The target was major capsid protein 1 of Acidianus filamentous virus 1.

Target sequence (residues named without a prefix): MAKLNRKLRQDSTDRYKTKLYLWRNLGGLIPEDMAISVTESITADWKQYNDMMSKVRNETLDILKTNKVATEDYIGYIAFAEELAHQVWKNKNSSPDPNTANEASKTDLESKYSDVYGLDVTVLDAIYNAVIPIIMGGGS

Starting antibody Fv (heavy chain H: and light chain L:, each numbered sequentially): VH: QVQLVQSGAEVKKPGASVKVSCKASGYTFTSYQMHWVRQAPGQGLEWMGYINPRTGGTKYNEKFKGKATMTSDTSASTAYMELSSLRSDDTAVYYCARRNRFRSGLDYWGQGTTVTVSS VL: DIVMTQSPSTLSASVGDRVTITCKASQSVYKNLAWYQQKPGKAPKLLISDASFLQSGVPSRFSGSGSGTEFTLTISSLQPDDFATYFCQQSFFLPYTFGQGTKLEIK

The predicted pose of the binder on its target:
Amino acid sequence: MAKLNRKLRQDSTDRYKTKLYLWRNLGGLIPEDMAISVTESITADWKQYNDMMSKVRNETLDILKTNKVATEDYIGYIAFAEELAHQVWKNKNSSPDPNTANEASKTDLESKYSDVYGLDVTVLDAIYNAVIPIIMGGGS
Amino acid sequence: QVQLVQSGAEVKKPGASVKVSCKASGYTFTSYQMHWVRQAPGQGLEWMGYINPRTGGTKYNEKFKGKATMTSDTSASTAYMELSSLRSDDTAVYYCARRNRFRSGLDYWGQGTTVTVSS
Amino acid sequence: DIVMTQSPSTLSASVGDRVTITCKASQSVYKNLAWYQQKPGKAPKLLISDASFLQSGVPSRFSGSGSGTEFTLTISSLQPDDFATYFCQQSFFLPYTFGQGTKLEIK
Repeated sequence: MAKLNRKLRQDSTDRYKTKLYLWRNLGGLIPEDMAISVTESITADWKQYNDMMSKVRNETLDILKTNKVATEDYIGYIAFAEELAHQVWKNKNSSPDPNTANEASKTDLESKYSDVYGLDVTVLDAIYNAVIPIIMGGGS
Repeated sequence: QVQLVQSGAEVKKPGASVKVSCKASGYTFTSYQMHWVRQAPGQGLEWMGYINPRTGGTKYNEKFKGKATMTSDTSASTAYMELSSLRSDDTAVYYCARRNRFRSGLDYWGQGTTVTVSS
Repeated sequence: DIVMTQSPSTLSASVGDRVTITCKASQSVYKNLAWYQQKPGKAPKLLISDASFLQSGVPSRFSGSGSGTEFTLTISSLQPDDFATYFCQQSFFLPYTFGQGTKLEIK
């Protein structure tokens, strides 16, 4: 259990580091006046993204508490929710068919977190259905 | 061909125990949760709980904690539910049902096991 | 516990009719809702998963819609095989509760 939670946390951190690296290096290669405008745009995008992730995390915590999930498993379910939210956000902004891409993301991540990390697929499915409207719109 | 075959009907006296079996075939038993649902005569459906055969982990409807015990034998691809301290209001049909792997819903059901508790 | 309330409790209809059954949750269950059909003496049969996804082998005249607290099951043109009892079930919050059922009878 502790080994599994550590692995899940590391995997999630590596994805965010890659995104931060790309944004930092793009901002550092632009002239100062253009860098101010790009930095303001990147900052606005990061605020929107972070607000989305905060909402995803808070919704996930509520689901875990209400379903009486063991606290040692919280890090795993939060990692699932964050990885899912990132993929759904990417699908919304990059895929010609986000709904089909979201279904593929669902299957891949639920399989990984249930089969490899031993988490409960009924809780993973509840988290999926709560996360989708936060990102795709039509939220609750 | 997914199939869930349950053990036969049981007639028991109050205070006895019963263990219902549910043998699965046609799929990888450890990849799917097995749920148990009861239906009292002329009544609706009532969710009792599930077992994850991969981990042995269970979740129970609190109403049935202490009444029902769910186990599995992965080498036999068989799930079990034991009901203890039977009472007349435990008379019902008990179903095992497999959960969809990645969506809500119980996609394959056993034929049901009638448990009758009478003095 | 989440209370799932179906309406109507009994519905009389004729072959060819369009039939709608509703299921109301006492709080949001998002899209974690399934629909089942049950005939007398038989186990339930899954029709719809995740509110709207048609289970393989289920006729296309069946459809589901809704999210949150209100859900519908629609049969676009009723067939003789469709006279049965229908149940909804939420699986968002433990315990995973069923509706009380809707009996669909021939008129």

All structures and binding effects described here were computed, not measured.

## Round 1

L:K31I/L:F92P altered two light-chain loops. In CDR-L1, L:Lys31 only grazed the target's Asn129, while in CDR-L3, L:Phe92 rested against Ile63, Ala126 and Ala130. Predicted binding stayed about level, and the starting design remained the parent sequence.

Proline kept Ala126 and a backbone hydrogen bond to Asn67. Isoleucine settled against Asn129, and L:Tyr30 and L:Phe93 covered Ile63, which may have offset the missing ring.

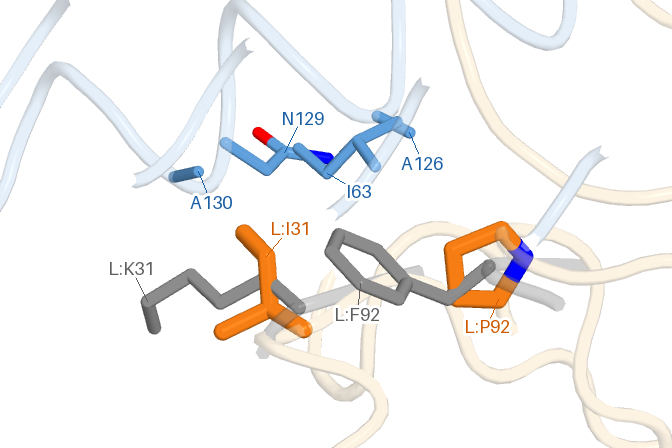
L:K31I/L:F92P near Ile63, Ala126, Asn129 and Ala130, with old side chains gray, new ones orange and target residues blue. Each close-up shows one of several predicted models, with close polar atoms joined by dashes; the text goes by what most predictions agree on, which may be fewer bonds.

## Round 2

H:R99I/H:R101L/L:N32V made three polar residues hydrophobic. In CDR-H3, H:Arg99 and H:Arg101 formed salt bridges with Asp125 and Asp115 respectively, and L:Asn32 in CDR-L1 hydrogen-bonded to Asp125 and Asn129.

The combination was predicted to diminish binding greatly, and no reliable pose emerged. Leaving acidic groups without polar partners was a likely cause, though no single change could be blamed.

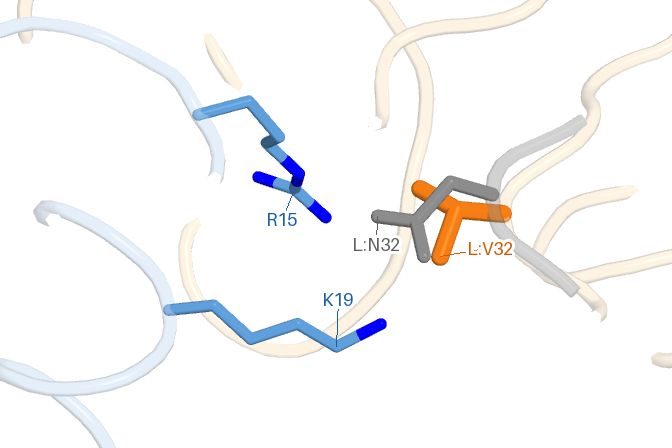
L:N32V near Arg15 and Lys19, with the old binder overlaid on the new pose.

## Round 3

H:Q33L replaced a CDR-H1 glutamine that hydrogen-bonded to Asp120 and touched Val121. This change was predicted to diminish binding. Leucine still reached Val121, but its side chain cannot form hydrogen bonds, suggesting that this site needed polarity as well as bulk.

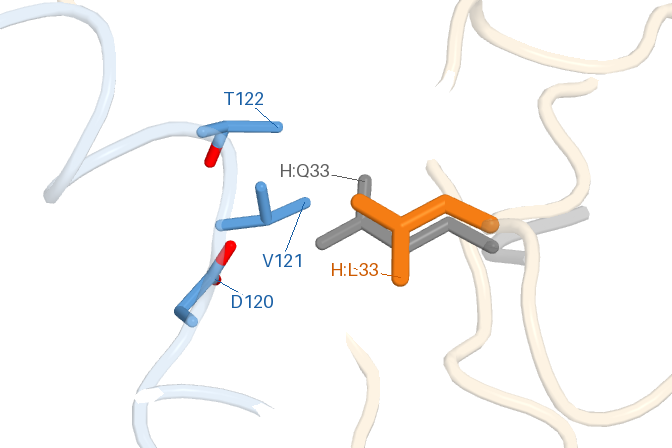
H:Q33L beside Asp120, Val121 and Thr122.

## Round 4

Next came H:R99Y/H:F102S/L:L94I. H:Arg99 lay against Val121 and Thr122 while pairing with Asp125, and H:Phe102, also in CDR-H3, covered Thr107, Glu110 and Ser111. The backbone of L:Leu94 in CDR-L3 bonded to Asn67. Together, the changes were predicted to leave binding much the same.

Tyrosine preserved the packing and hydrogen-bonded to Asp125, serine gave up the ring's contacts, and isoleucine kept the backbone bond. L:Asp50 also no longer sat close to the like-charged Asp125, so gains and losses may have cancelled.

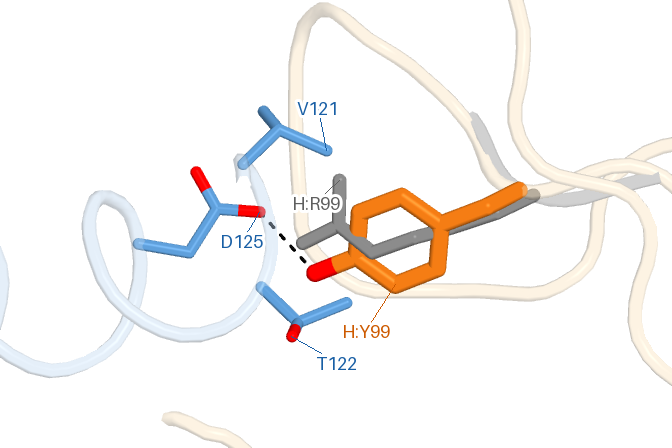
H:R99Y beside Val121, Thr122 and Asp125.

## Round 5

On its own, H:F102S removed the ring lying across Thr107, Glu110 and Ser111. Binding was predicted to diminish. The backbone hydrogen bond to Lys106 survived and nothing else shifted, pointing to lost packing on this target helix as the cause.

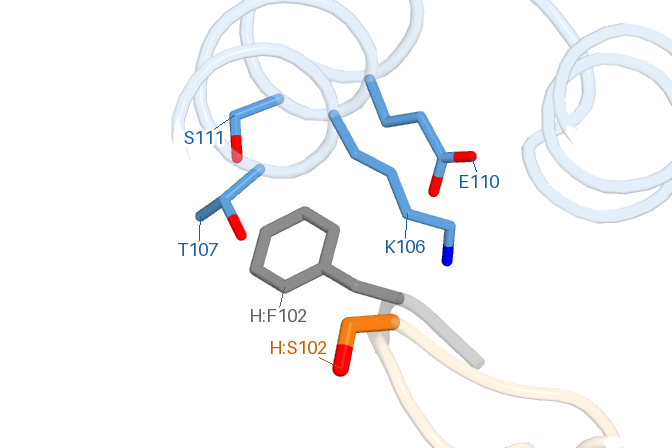
H:F102S near Lys106, Thr107, Glu110 and Ser111.

## Round 6

H:M34I changed a CDR-H1 methionine that had no lasting contact with the target. It made little difference to predicted binding. Isoleucine also stayed out of the interface, and a new contact between H:Thr55 and Met1 apparently mattered little.

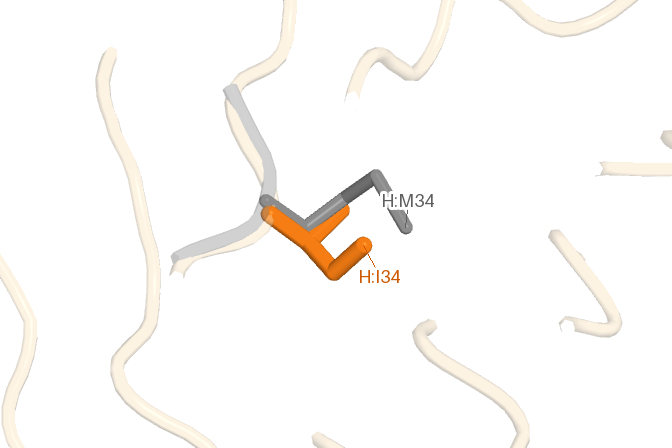
H:M34I, with no target residue close enough to show.

## Round 7

H:F102S/L:L94I combined removal of the ring over Thr107, Glu110 and Ser111 with replacement of the leucine whose backbone held Asn67. The pair was predicted to diminish binding slightly.

Serine again kept only the Lys106 bond. Isoleucine added packing against Asn67, and H:Lys59 bonded to the backbones of Asn67 and Lys68, perhaps softening the loss.

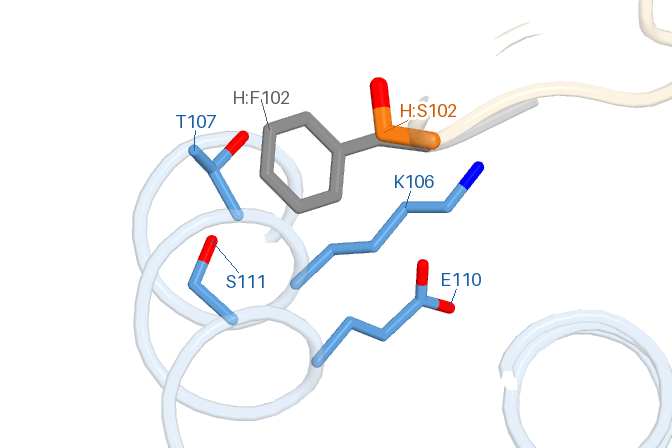
H:F102S beside Lys106, Thr107, Glu110 and Ser111.

## Round 8

L:Y96F took the hydroxyl off a CDR-L3 tyrosine that both touched and hydrogen-bonded to Thr122. The change was predicted to boost binding slightly, and it entered the parent sequence.

Phenylalanine stayed against Thr122, and H:Tyr50 now packed there too. The hydroxyl was probably dispensable: an interface hydrogen bond does not always repay the cost of pulling a polar group out of water.

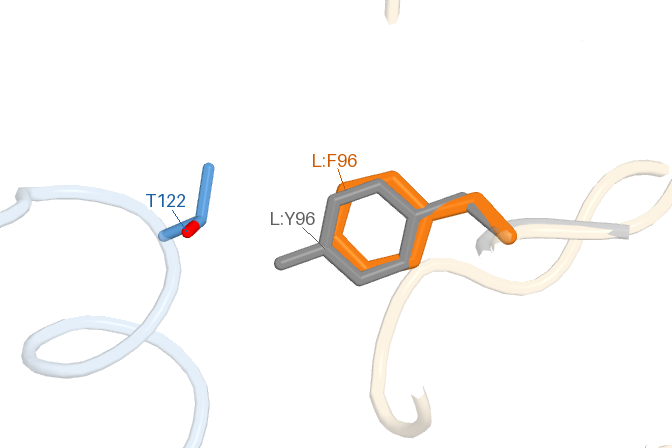
L:Y96F next to Thr122.

## Round 9

In L:D50S/L:F92E/L:F93Q, the first change removed a CDR-L2 aspartate that paired with Lys106 but sat near Asp125. The others replaced L:Phe92, over Ile63, Ala126 and Ala130, and L:Phe93, against Thr66. Binding was predicted to diminish sharply.

The antibody adopted a different pose, with glutamate just brushing Val116 and neither serine nor glutamine holding a contact. Placing a charge on a hydrophobic patch plausibly contributed, although that change was not isolated.

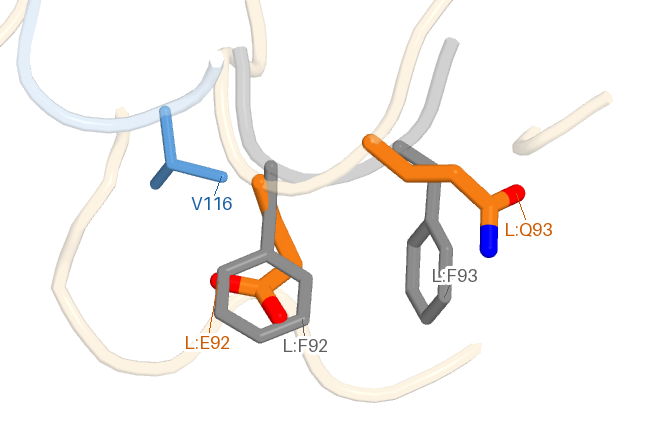
L:F92E/L:F93Q near Val116, with the old binder overlaid on the new pose.

## Round 10

L:F92L put a smaller hydrophobic residue in place of the ring spanning Ile63, Ala126 and Ala130. This was predicted to diminish binding.

Leucine kept Ile63 and Ala126 but missed Ala130, and hydrogen bonds from L:Asn32 to Asp125 and L:Leu94 to Asn67 disappeared. Losing the ring seemed costly unless neighbors compensated, as they may have in round 1.

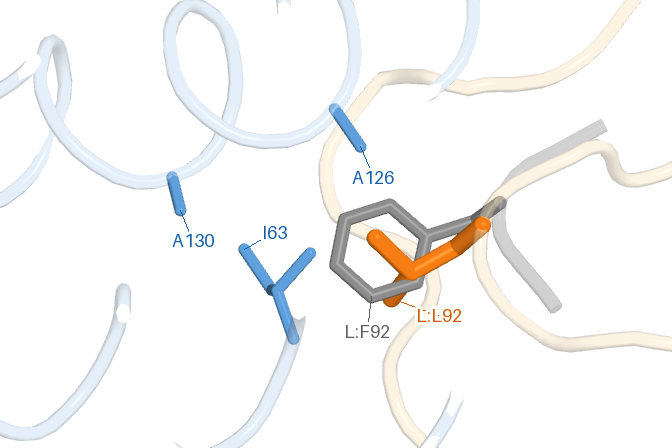
L:F92L near Ile63, Ala126 and Ala130.

## Round 11

H:Q33F/H:G56V/L:F96H replaced the glutamine bonded to Asp120, a CDR-H2 glycine outside the interface, and the ring on Thr122. The trio was predicted to diminish binding severely.

Phenylalanine pressed against Asp120, Val121 and Thr122, valine and histidine made no stable contact, and L:Leu94 lost its bond to Asn67. Covering an aspartate with a nonpolar ring may have hurt, consistent with round 3, but the other changes could have contributed.

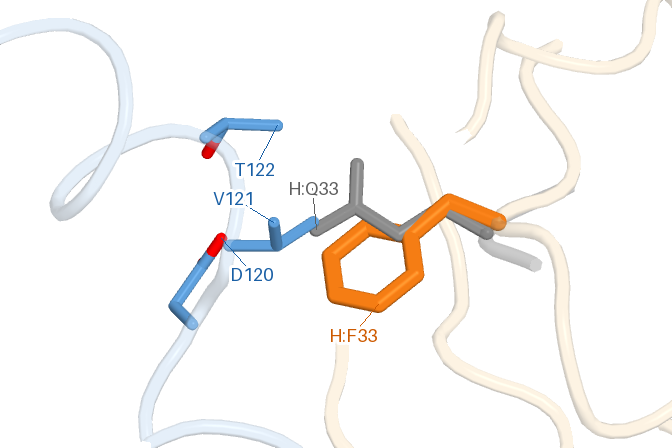
H:Q33F beside Asp120, Val121 and Thr122.

## Round 12

L:F93G/L:L94I changed adjacent CDR-L3 residues, the phenylalanine on Thr66 and the leucine whose backbone bonded to Asn67. They were predicted to boost binding, and both changes joined L:Y96F in the parent sequence.

Glycine only skimmed Thr66 and Asn67, whereas isoleucine kept the bond and nestled against Asn67 and Lys68. Glycine's flexibility may have helped the loop fit around the end of this target helix, though the credit belonged to the pair.

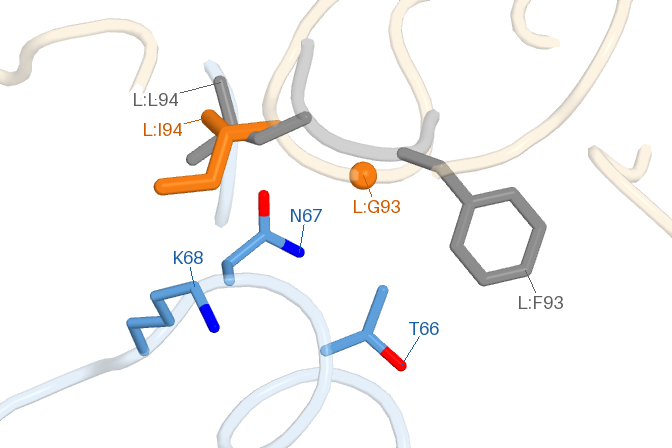
L:F93G/L:L94I near Thr66, Asn67 and Lys68.

## Round 13

H:F102S was applied to the updated parent sequence, where the ring still covered Thr107, Glu110 and Ser111. Here it was predicted to diminish binding slightly. Serine retained just the backbone bond to Lys106, and packing elsewhere on Asp115, Asp120 and Val121 fell away, so the ring may also have steadied neighboring loops.

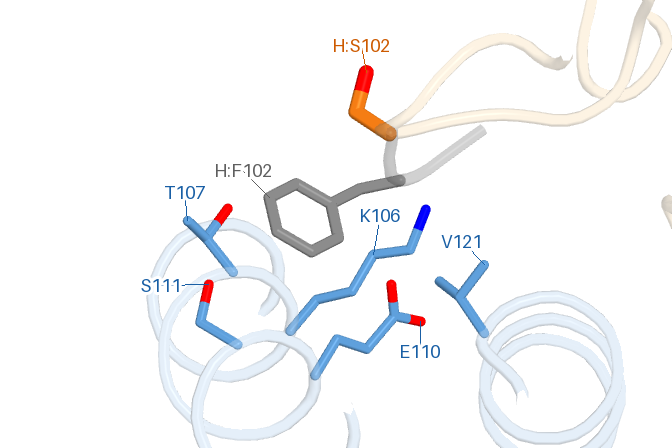
H:F102S with Lys106, Thr107, Glu110, Ser111 and Val121.

## Round 14

H:R54I removed a CDR-H2 arginine that lay against Asp115 and bonded to the backbones of Ser114 and Asp115. Predicted binding was essentially unchanged.

Isoleucine merely grazed Met1, while H:Gln33 and H:Arg99 gained hydrogen bonds to Thr122. Either these compensated or the arginine had contributed little.

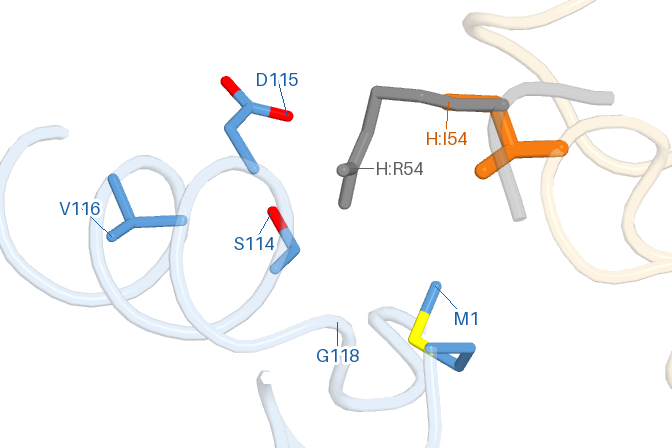
H:R54I near Met1, Ser114, Asp115, Val116 and Gly118.

## Round 15

H:R103H/L:F53K/L:F96H involved three loops. H:Arg103 in CDR-H3 formed a salt bridge with the target's Glu103, which L:Phe53 in CDR-L2 hardly reached, and L:Phe96 sat on Thr122. The set was predicted to boost binding slightly and was carried into the parent sequence.

L:Lys53 took over the bridge to Glu103, H:His103 hydrogen-bonded to Lys106, and L:His96 stayed on Thr122. The gain may have come from adding a polar contact while keeping Glu103 paired.

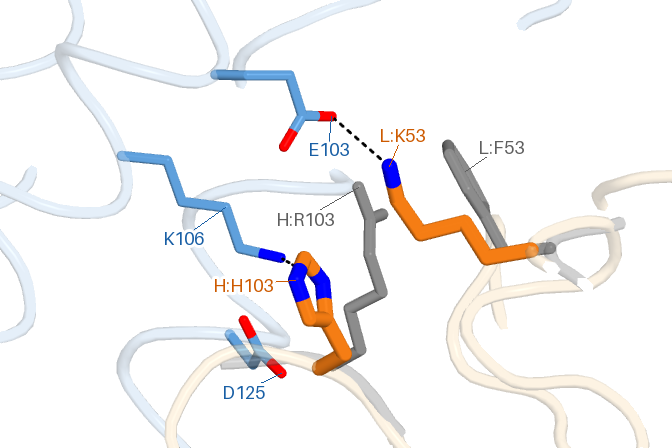
H:R103H/L:F53K near Glu103, Lys106 and Asp125.

## Round 16

H:R99F/H:F102E exchanged the arginine paired with Asp125 and the ring over Thr107, Glu110 and Ser111. These changes were predicted to diminish binding.

H:Phe99 kept Val121 and Thr122 but, unlike tyrosine in round 4, offered Asp125 no hydrogen bond. Glutamate held only the backbone bond to Lys106, and H:His103 lost its own bond to that lysine. Either substitution could have been responsible.

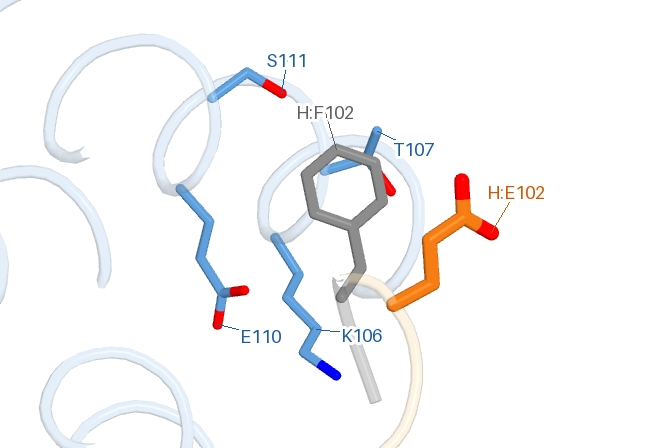
H:F102E near Lys106, Thr107, Glu110 and Ser111.

## Round 17

H:R99Q/L:G93V shortened the arginine contacting Val121, Thr122 and Asp125, and enlarged the glycine skimming Thr66 and Asn67. Binding was predicted to diminish as a result.

Glutamine reached only Thr122, while valine packed against Thr66 and Asn67. The missing salt bridge, a stiffer CDR-L3, or both probably outweighed that added packing.

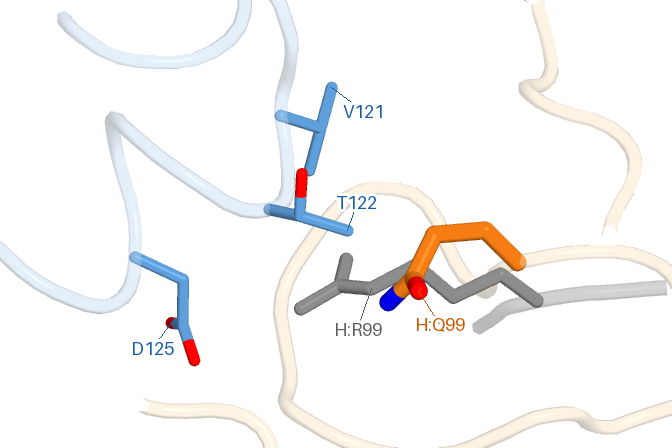
H:R99Q beside Val121, Thr122 and Asp125.

## Round 18

H:Q33E/H:F102G turned the glutamine bonded to Asp120 into an acid and removed the side chain covering Thr107, Glu110 and Ser111. The pair was predicted to leave binding about where it was.

Glycine kept only the Lys106 bond. Despite nearing the like-charged Asp120, glutamate hydrogen-bonded to Thr122 and the backbones of Val121 and Thr122, while H:Asn52 picked up Asp120. This network may have balanced the lost packing.

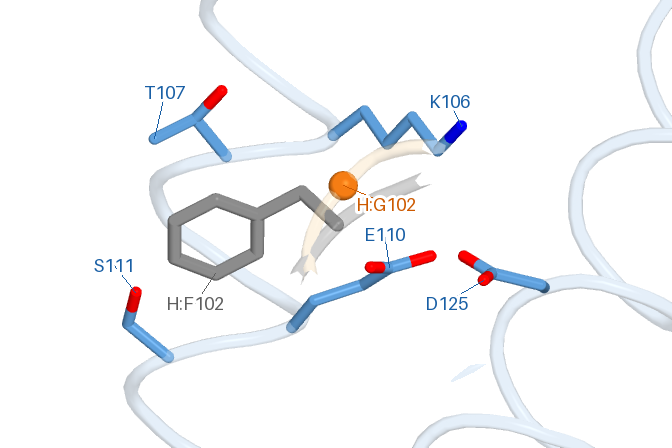
H:F102G with Lys106, Thr107, Glu110, Ser111 and Asp125.

## Round 19

L:N32R put a long, charged side chain where asparagine touched and hydrogen-bonded to Asn129. It was predicted to diminish binding greatly.

Arginine formed a salt bridge with Asp125 but lost the Asn129 bond, and both H:Lys59 and H:Glu62 let go of Lys68. Its bulk may have nudged the whole antibody out of position, costing more than the new bridge returned.

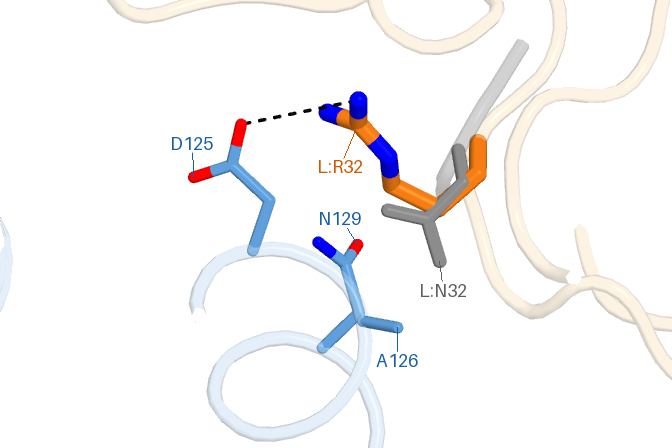
L:N32R near Asp125, Ala126 and Asn129.

## What the predictions favor

The best design came from round 15. It differed from the start by H:R103H/L:F53K/L:F93G/L:L94I/L:Y96H, which together were predicted to boost binding greatly, with a confidently modelled interface.

Final sequence: VH: QVQLVQSGAEVKKPGASVKVSCKASGYTFTSYQMHWVRQAPGQGLEWMGYINPRTGGTKYNEKFKGKATMTSDTSASTAYMELSSLRSDDTAVYYCARRNRFHSGLDYWGQGTTVTVSS VL: DIVMTQSPSTLSASVGDRVTITCKASQSVYKNLAWYQQKPGKAPKLLISDASKLQSGVPSRFSGSGSGTEFTLTISSLQPDDFATYFCQQSFGIPHTFGQGTKLEIK

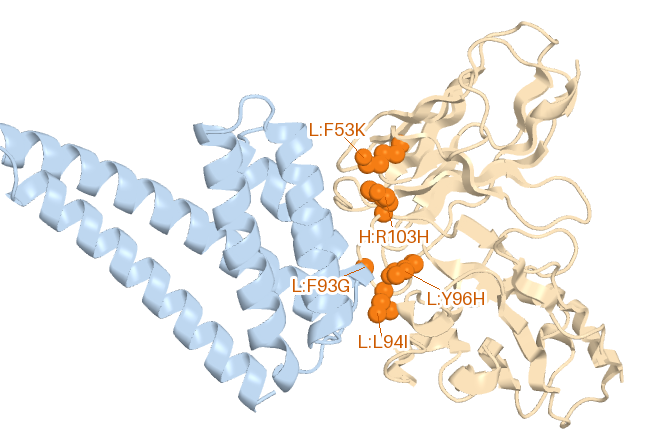
The final complex, with the target pale blue, the binder pale orange and side chains that differ from the start as orange spheres.

Opposite the target's acidic stretch, the predictions favored polar partners: a hydrogen-bonding side chain at H:33 near Asp120, and arginine, or possibly tyrosine, at H:99 for Asp125. The best design also paired H:Arg101 with Asp115, L:Lys53 with Glu103 and H:His103 with Lys106, while compact L:Asn32 suited Asn129.

For packing, they favored phenylalanine at H:102, over Thr107, Glu110 and Ser111, and at L:92, over Ile63 and Ala126. Both rings were expendable only alongside other changes. Near Asn67, the preferred combination was L:Gly93 with L:Ile94, and the ring at L:96 needed no hydroxyl to sit on Thr122.

The predictions argued against nonpolar replacements for the partners of Asp120 and Asp125, shrinking either phenylalanine alone, and making L:92 and L:93 polar together. They also disfavored a bulky residue at L:32, even one that made a salt bridge.